User: The target is a bacterial transcriptional regulator of the MerR family.

Target sequence: MVQIPEDRKYFRIGEASRIVGVEPYVLRYWESEFSQIRPQRADSNQRTYQKQDLETLLEIKRLLYEEKMTIEGARLRFKGEKSEKPAFSEPILEEAKRELRHILEILG

Starting nanobody sequence: QVQLVESGGGMVQPGGSLRLSCAASGFTLSKYSMSWVRRAPGKGPEWVSDIASYLGTTWYADSVKGRFTISRDNAKNTLYLQMNSLKPEDTALYYCARKVTVNSRRYDHWGQGTQVTVSS

This is the structural model for those sequences.
Amino acid sequence: MVQIPEDRKYFRIGEASRIVGVEPYVLRYWESEFSQIRPQRADSNQRTYQKQDLETLLEIKRLLYEEKMTIEGARLRFKGEKSEKPAFSEPILEEAKRELRHILEILG
Amino acid sequence: QVQLVESGGGMVQPGGSLRLSCAASGFTLSKYSMSWVRRAPGKGPEWVSDIASYLGTTWYADSVKGRFTISRDNAKNTLYLQMNSLKPEDTALYYCARKVTVNSRRYDHWGQGTQVTVSS
């Protein structure tokens, strides 16, 4: 597992490449395919990645490499509209589903 | 089966502290991004804090920033929320929830919640 200092906030593409474990051109390709990756212009650095970007890139890598998804499948996972429709109010709906399961478990 | 069980809630005076725990079973906690979400009486759910799976990046709602700290103990498969300088407006039922993705506002599993009451 790659380790970085807790207070480090900004990463150049070379650093991001090492942390994520893919070549820089792969990072650029994923940026074009996943709108959730938004590298910022830093005051002292050129185009840079934040920790949130790295977290997203690492999740993309897992989906593509470990779970063997296509680019399209991984994109849908991030948009939340794949084959399963999410609830209109995810926290409230998931709470209701859990309560119903609990009640059924008691009655059953 | 995935389960999340919150604990550590209770009654505390304004200015006090509590540490909430969320014991996870059926999955490896550190492989998922997790949230604390709270629900005050008569209100909808309010996001409190996130911790991301891979690098452990954390985020906080403005209303709790500087007072609350999210953390996890991978050996115990447990998520924590350290709450300091508690205010009456922090009174709520607190849930831990597992995020579908690091960027998602969707959760696929919730705990039952633990009540935090801040009052004199």
């Amino acid at each position: 597992m790659v380790q970085i200092p807790e207070d480090r906030k900004y990463f150049r593409i070379g650093e991001a490449s090492r942390i994520v474990g893919v070549e820089p051109y792969v990072l650029r390709y994923w940026e074009s395919e996943f709108s959730q990756i938004r590298p910022q212009r830093a005051d002292s650095n050129q185009r840079t990645y934040q920790k949130q970007d790295l977290e997203t890139l690492l999740e993309i890598k897992r989906l593509l490499y470990e779970e063997k998804m296509t680019i399209e499948g991984a994109r849908l996972r991030f948009k939340g509209e794949k084959s399963e429709k999410p609830a209109f109010s995810e926290p409230i709906l998931e709470e209701a589903k859990r309560e119903l399961r609990h009640i059924l478990e008691i009655l059953g | 089966q995935v389960q999340l069980v919150e604990s550590g809630g209770g009654m505390v005076q304004p200015g006090g502290s509590l540490r909430l725990s969320c014991a996870a079973s059926g999955f490896t906690l550190s492989k998922y991004s997790m949230s604390w979400v709270r629900r005050a009486p008569g209100k909808g759910p309010e996001w409190v804090s996130d911790i991301a799976s891979y690098l452990g990046t954390t985020w906080y709602a403005d209303s709790v920033k500087g007072r609350f700290t999210i953390s996890r103990d991978n050996a115990k498969n447990t998520l924590y929320l350290q709450m300091n300088s508690l205010k009456p407006e922090d009174t709520a039922l607190y849930y831990c929830a597992r995020k579908v993705t690091v960027n998602s506002r969707r959760y696929d599993h919730w705990g039952q919640g633990t009540q935090v009451t801040v009052s004199s």

Reply: The structures and binding effects described here, however plausible, are computed predictions and not measurements.

User: Numbering each chain sequentially, how does the binder's Leu29 to Phe, together with Ala52 to Tyr, look for binding?

Reply: Unremarkable, with predicted binding about unchanged, so the start remains the reference, the best design so far. Position 29 in CDR1 has no stable target contact with either side chain, and Tyr52 in CDR2 rests on target Glu55 as alanine does. Binder Tyr54 and Leu55 gain packing against target Glu55 and Lys51 respectively, while binder Asn103 loses its hydrogen bond to target Thr56. These changes may offset one another.

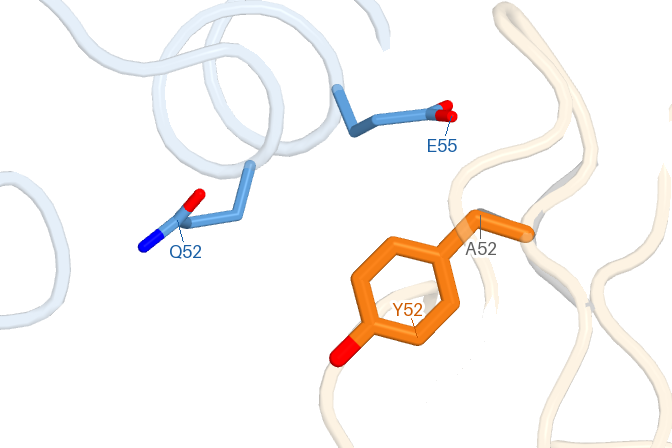
Ala52 to Tyr beside target Gln52 and Glu55, with the old side chain gray, the new one orange and target residues blue. Throughout, dashed lines are the polar contacts of just the one model drawn; the text counts only contacts that most of the models share.

User: Does Tyr54 to Phe bring about stronger binding than the reference has?

Reply: No; predicted binding roughly matches the reference, which stays. This CDR2 residue keeps its backbone hydrogen bond to target Glu55 and extends its packing from target Leu58 to Glu59 and Arg62. The hydroxyl seems dispensable in this setting.

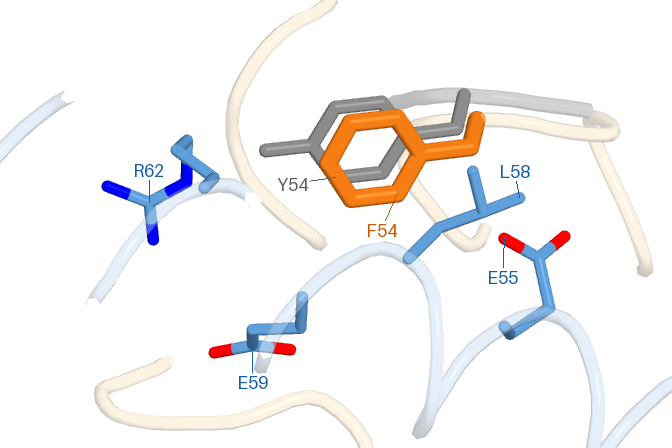
Tyr54 to Phe with target Glu55, Leu58, Glu59 and Arg62.

User: Characterise the binding outcome of Val102 to His.

Reply: Essentially unchanged binding is predicted, and valine stays. In CDR3, histidine likewise lies against target Glu55, Thr56 and Glu59 and keeps the backbone hydrogen bond to Glu59. Binder Thr57 loses its packing and backbone bond with target Glu55, and binder Asn103 its bond to target Thr56, apparently at little net cost.

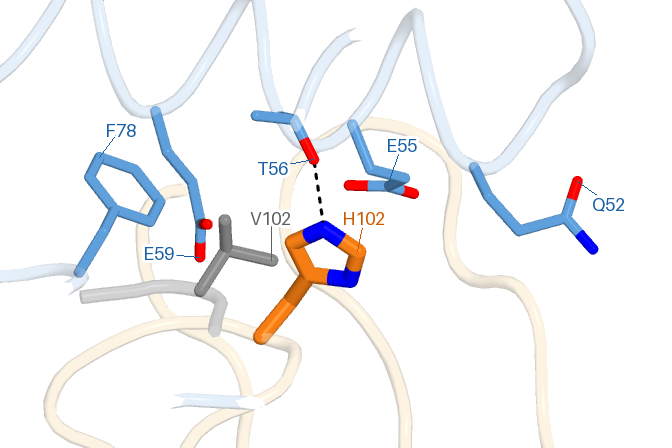
Val102 to His among target Glu55, Thr56, Glu59 and Phe78.

User: Does Arg106 to Lys favour binding or disfavour it?

Reply: Neither, the prediction suggests, so arginine is retained. This CDR3 arginine hydrogen-bonds to the backbone of target Arg77, whereas lysine only grazes target Glu81 and the binder shifts position. Keeping a long, positively charged side chain may be enough.

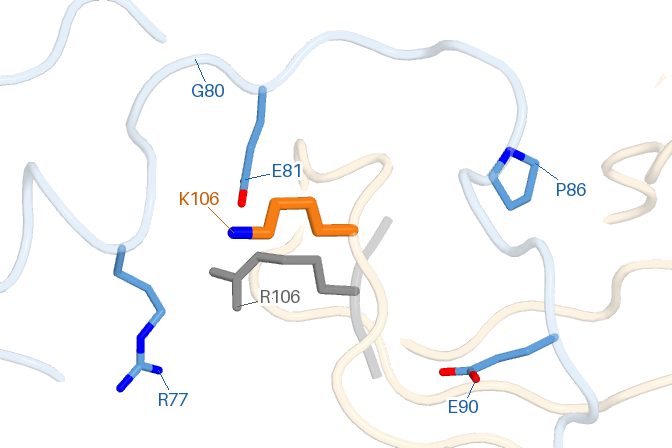
Arg106 to Lys near target Arg77, Gly80 and Glu81.

User: Real talk, is Trp59 to Ser bad news for binding?

Reply: No, the predicted news is neutral, and the reference stands. Serine gives up the CDR2 tryptophan's contact with target Gln52, and binder Tyr54 loses its backbone bond to target Glu55. The large ring probably contributes little.

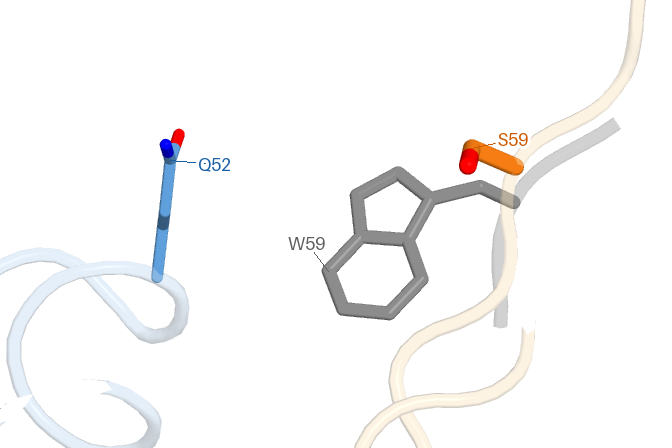
Trp59 to Ser beside target Gln52.

User: True or false: Lys31 to Asn with Ser53 to Ala would cost the binder some of its binding.

Reply: False; it gains predicted binding, and this variant becomes the reference. Lys31 in CDR1 has no lasting target contact, while asparagine brushes target Arg62. Position 53 in CDR2 only skims target Glu55 before and after. Removing a positive charge near Arg62 might ease repulsion, but neither replacement can be credited separately.

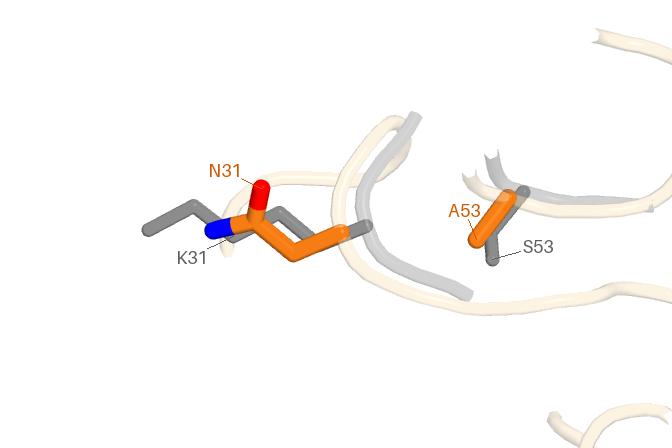
Lys31 to Asn and Ser53 to Ala, with no target residue close enough to be drawn.

User: How does Leu55 to Val look for binding?

Reply: Very poor; predicted binding deteriorates sharply, and leucine stays. From CDR2, leucine nestles against target Ile4, Leu54, Glu55 and Leu58, with a backbone hydrogen bond to Glu55. The valine variant cannot be placed reliably on the target. A shorter side chain may fill this largely hydrophobic patch less well in the present sequence, but there are no dependable new contacts to check that against.

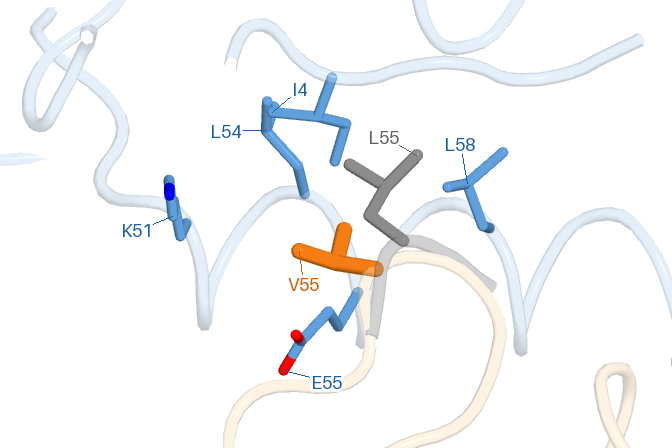
Leu55 to Val with target Ile4, Lys51, Leu54, Glu55 and Leu58.

User: Does Tyr54 to Trp give stronger binding than the reference?

Reply: No, predicted binding weakens, so tyrosine remains. In the current reference it lies along target Leu58, Glu59 and Arg62 and hydrogen-bonds to Arg62. Tryptophan keeps that packing and the backbone bond to target Glu55, and also leans on Glu55, but lacks the Arg62 bond. Since phenylalanine is tolerated in the starting design, bulk may matter as much as the missing hydroxyl.

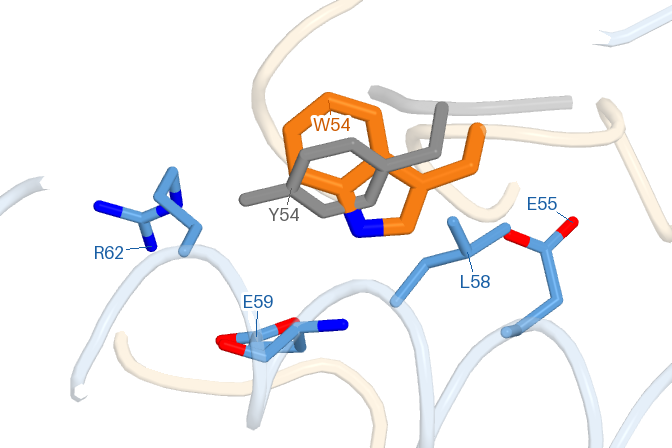
Tyr54 to Trp with target Glu55, Leu58, Glu59 and Arg62.

User: Characterise the binding outcome of Leu29 to Phe on its own.

Reply: Greatly improved binding is predicted, making this the new reference. Neither side chain has a steady hold on the target, but binder Asn31 now settles against target Arg62, and binder Leu55 reaches target Lys51. The ring may act indirectly by bracing the binding loops. The earlier, neutral Phe29 variant differs at positions 31, 52 and 53, so the benefit seems to depend on its surroundings.

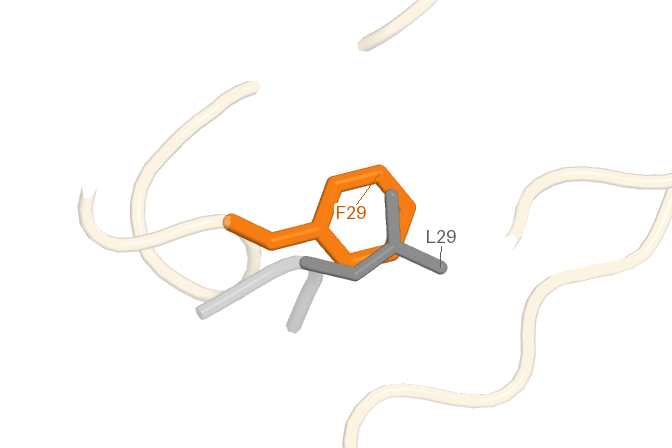
Leu29 to Phe, with no target residue near enough to be drawn.

User: Does Asn31 to Arg with Ala52 to Tyr favour binding or disfavour it?

Reply: It disfavours predicted binding, and neither replacement is kept. Arg31 still meets target Arg62 and adds a salt bridge to target Glu66, while Tyr52 stays against target Glu55. Binder Tyr54 gains packing on Glu55, and binder Ser104 a hydrogen bond to target Glu81. However, binder Arg39 loses its salt bridge to target Glu95, and binder Asn103 leaves target Gln36. Positive charge beside Arg62 or crowding at position 52 could be responsible; the pair does not separate them.

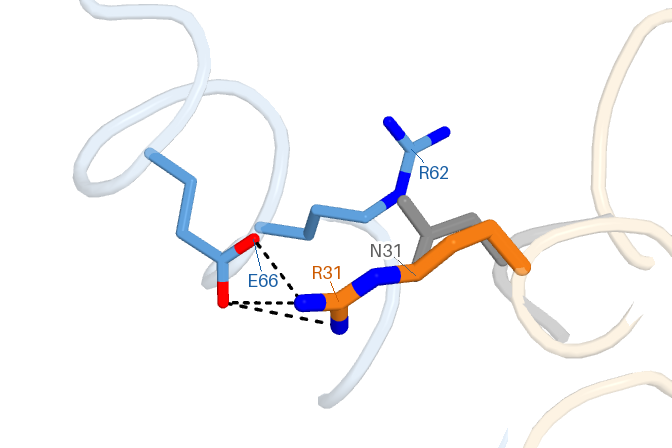
Asn31 to Arg beside target Arg62 and Glu66.

User: Is Arg105 to Asn bad news for binding?

Reply: No, it is predicted to be neutral, and the reference holds. The CDR3 arginine only skirts the target loop from Glu84 to Ala87, whereas asparagine sits against Pro86 and Ala87. Closer contact with this loop brings no evident benefit.

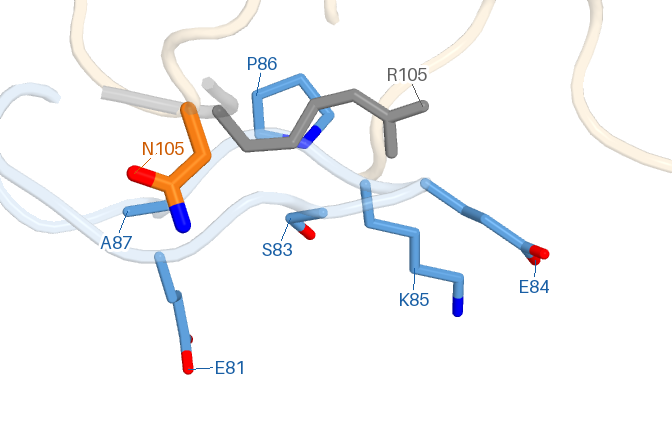
Arg105 to Asn near target Glu84, Lys85, Pro86 and Ala87.

User: True or false: Arg106 to Pro would cost the binder some binding.

Reply: True, much of the predicted binding is lost, so arginine stays. In this reference it hydrogen-bonds to the backbone of target Lys79; proline makes no persistent contact. The binder moves, separating its framework Pro45 and Tyr95 from target Phe88 and Pro91 respectively, and its Asn103 from target Gln36. Because lysine is tolerated without a backbone bond, proline's rigidity or lack of charge is the likelier cause.

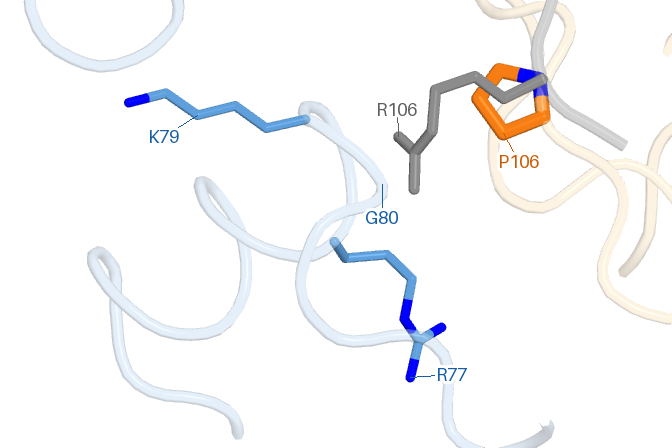
Arg106 to Pro near target Arg77, Lys79 and Gly80.

User: How does Thr101 to Gly with Val102 to Pro look for binding?

Reply: Poor; modelled binding deteriorates, and the pair is dropped. Gly101 trades threonine's packing on target Arg77 and Phe78 for a backbone hydrogen bond to target Glu81. Pro102 touches target Glu59 and Phe78 but leaves Glu55 and Thr56, and the backbone bond to Glu59 disappears, consistent with proline having no amide hydrogen. The binder repositions, gaining some contacts, including a bond from its Tyr54 to target Glu59, and losing others, including its Asn103 against target Gln36. Neither replacement can be blamed alone.

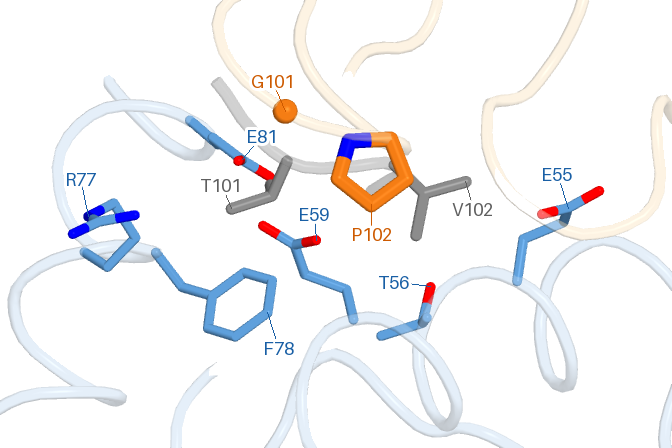
Thr101 to Gly and Val102 to Pro with target Glu55, Thr56, Glu59, Arg77, Phe78 and Glu81.

User: Does the binder's Gly56 to Thr bring about stronger binding than the reference?

Reply: No; computed binding is about level, and glycine stays. Both residues make a backbone hydrogen bond from CDR2 to target Glu55, which may explain why adding a side chain matters little.

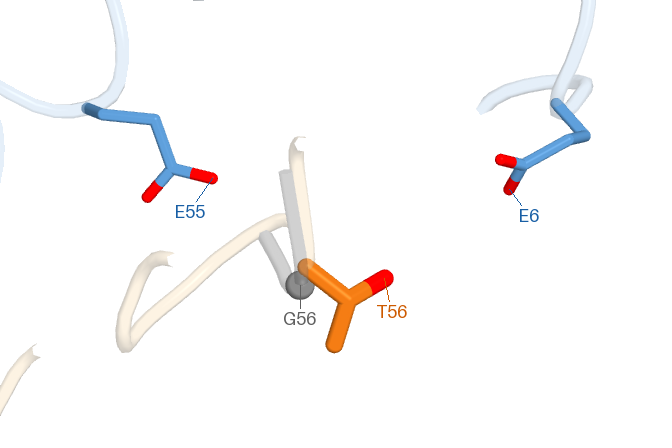
Binder Gly56 to Thr near target Glu6 and Glu55.

User: Characterise the binding outcome of Leu55 to Val in the present reference.

Reply: Improved binding is predicted, and this variant becomes the reference. Valine keeps leucine's contacts with target Ile4, Lys51 and Glu55, including the backbone bond, but releases target Leu54 and Leu58. Binder Tyr54 gains a backbone-to-backbone hydrogen bond with target Val2, and binder Arg72 meets target Met1, though binder Tyr95 parts from target Pro91. The smaller side chain may let the target's N-terminus approach. The same replacement fares far worse with Leu29, so its value appears to depend on Phe29.

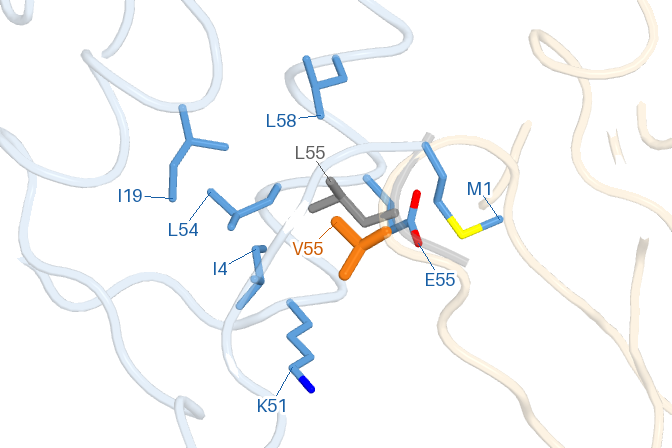
Leu55 to Val with target Met1, Ile4, Lys51, Leu54, Glu55 and Leu58.

User: Does Asn103 to Gly favour binding or disfavour it?

Reply: It strongly disfavours predicted binding, so asparagine is kept. This CDR3 residue fits against target Gln36 and Phe78 and hydrogen-bonds to target Thr56. With glycine, no trustworthy bound arrangement emerges. Losing the side chain and loosening the loop could both contribute.

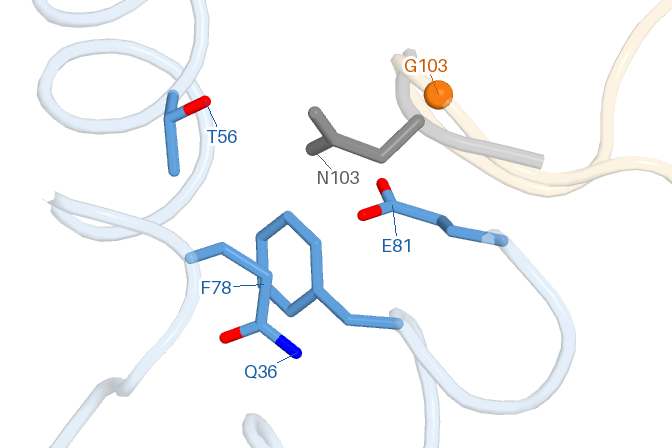
Asn103 to Gly among target Gln36, Thr56, Phe78 and Glu81.

User: Which design is best overall, and what does this target want from a binder?

Reply: The best carries Leu29 to Phe, Lys31 to Asn, Ser53 to Ala and Leu55 to Val. Its predicted binding is far better than the start's, and its interface is modelled with confidence.

Its sequence: QVQLVESGGGMVQPGGSLRLSCAASGFTFSNYSMSWVRRAPGKGPEWVSDIAAYVGTTWYADSVKGRFTISRDNAKNTLYLQMNSLKPEDTALYYCARKVTVNSRRYDHWGQGTQVTVSS

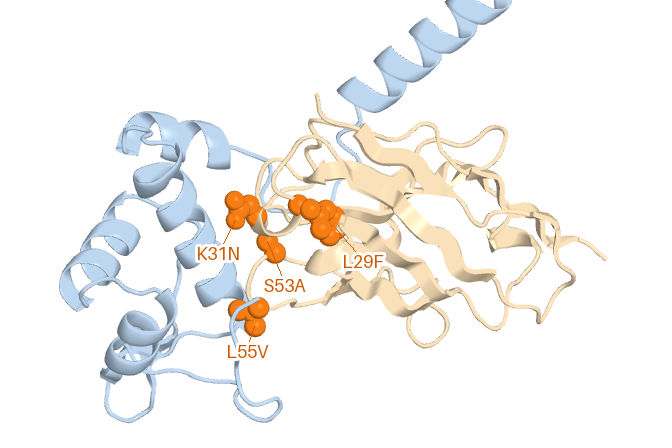
The whole final complex, with the target pale blue, the binder pale orange and side chains that differ from the start as orange spheres.

The predictions favour a binder that grips the target helix around Glu55 and Glu59. Binder residues 54 to 57 make backbone hydrogen bonds to Glu55, while binder Val102 bonds to Glu59 and Asn103 to target Thr56. Binder Val100, Thr101 and Arg106 engage target Arg77, and the framework adds packing on target Phe88 and Pro91 and a salt bridge to Glu95.

On the binder, they favour a single aromatic ring at 54, asparagine at 103 and a long, positive side chain at 106. They also favour Asn31 paired with Ala53, and Phe29 behind the interface, with valine preferred at 55 only when Phe29 is present. Positions 56, 59 and 105 tolerate the replacements tried, as 102 tolerates histidine. The predictions argue against tryptophan at 54, glycine at 103, proline at 106, and the pairs Arg31 with Tyr52 and Gly101 with Pro102.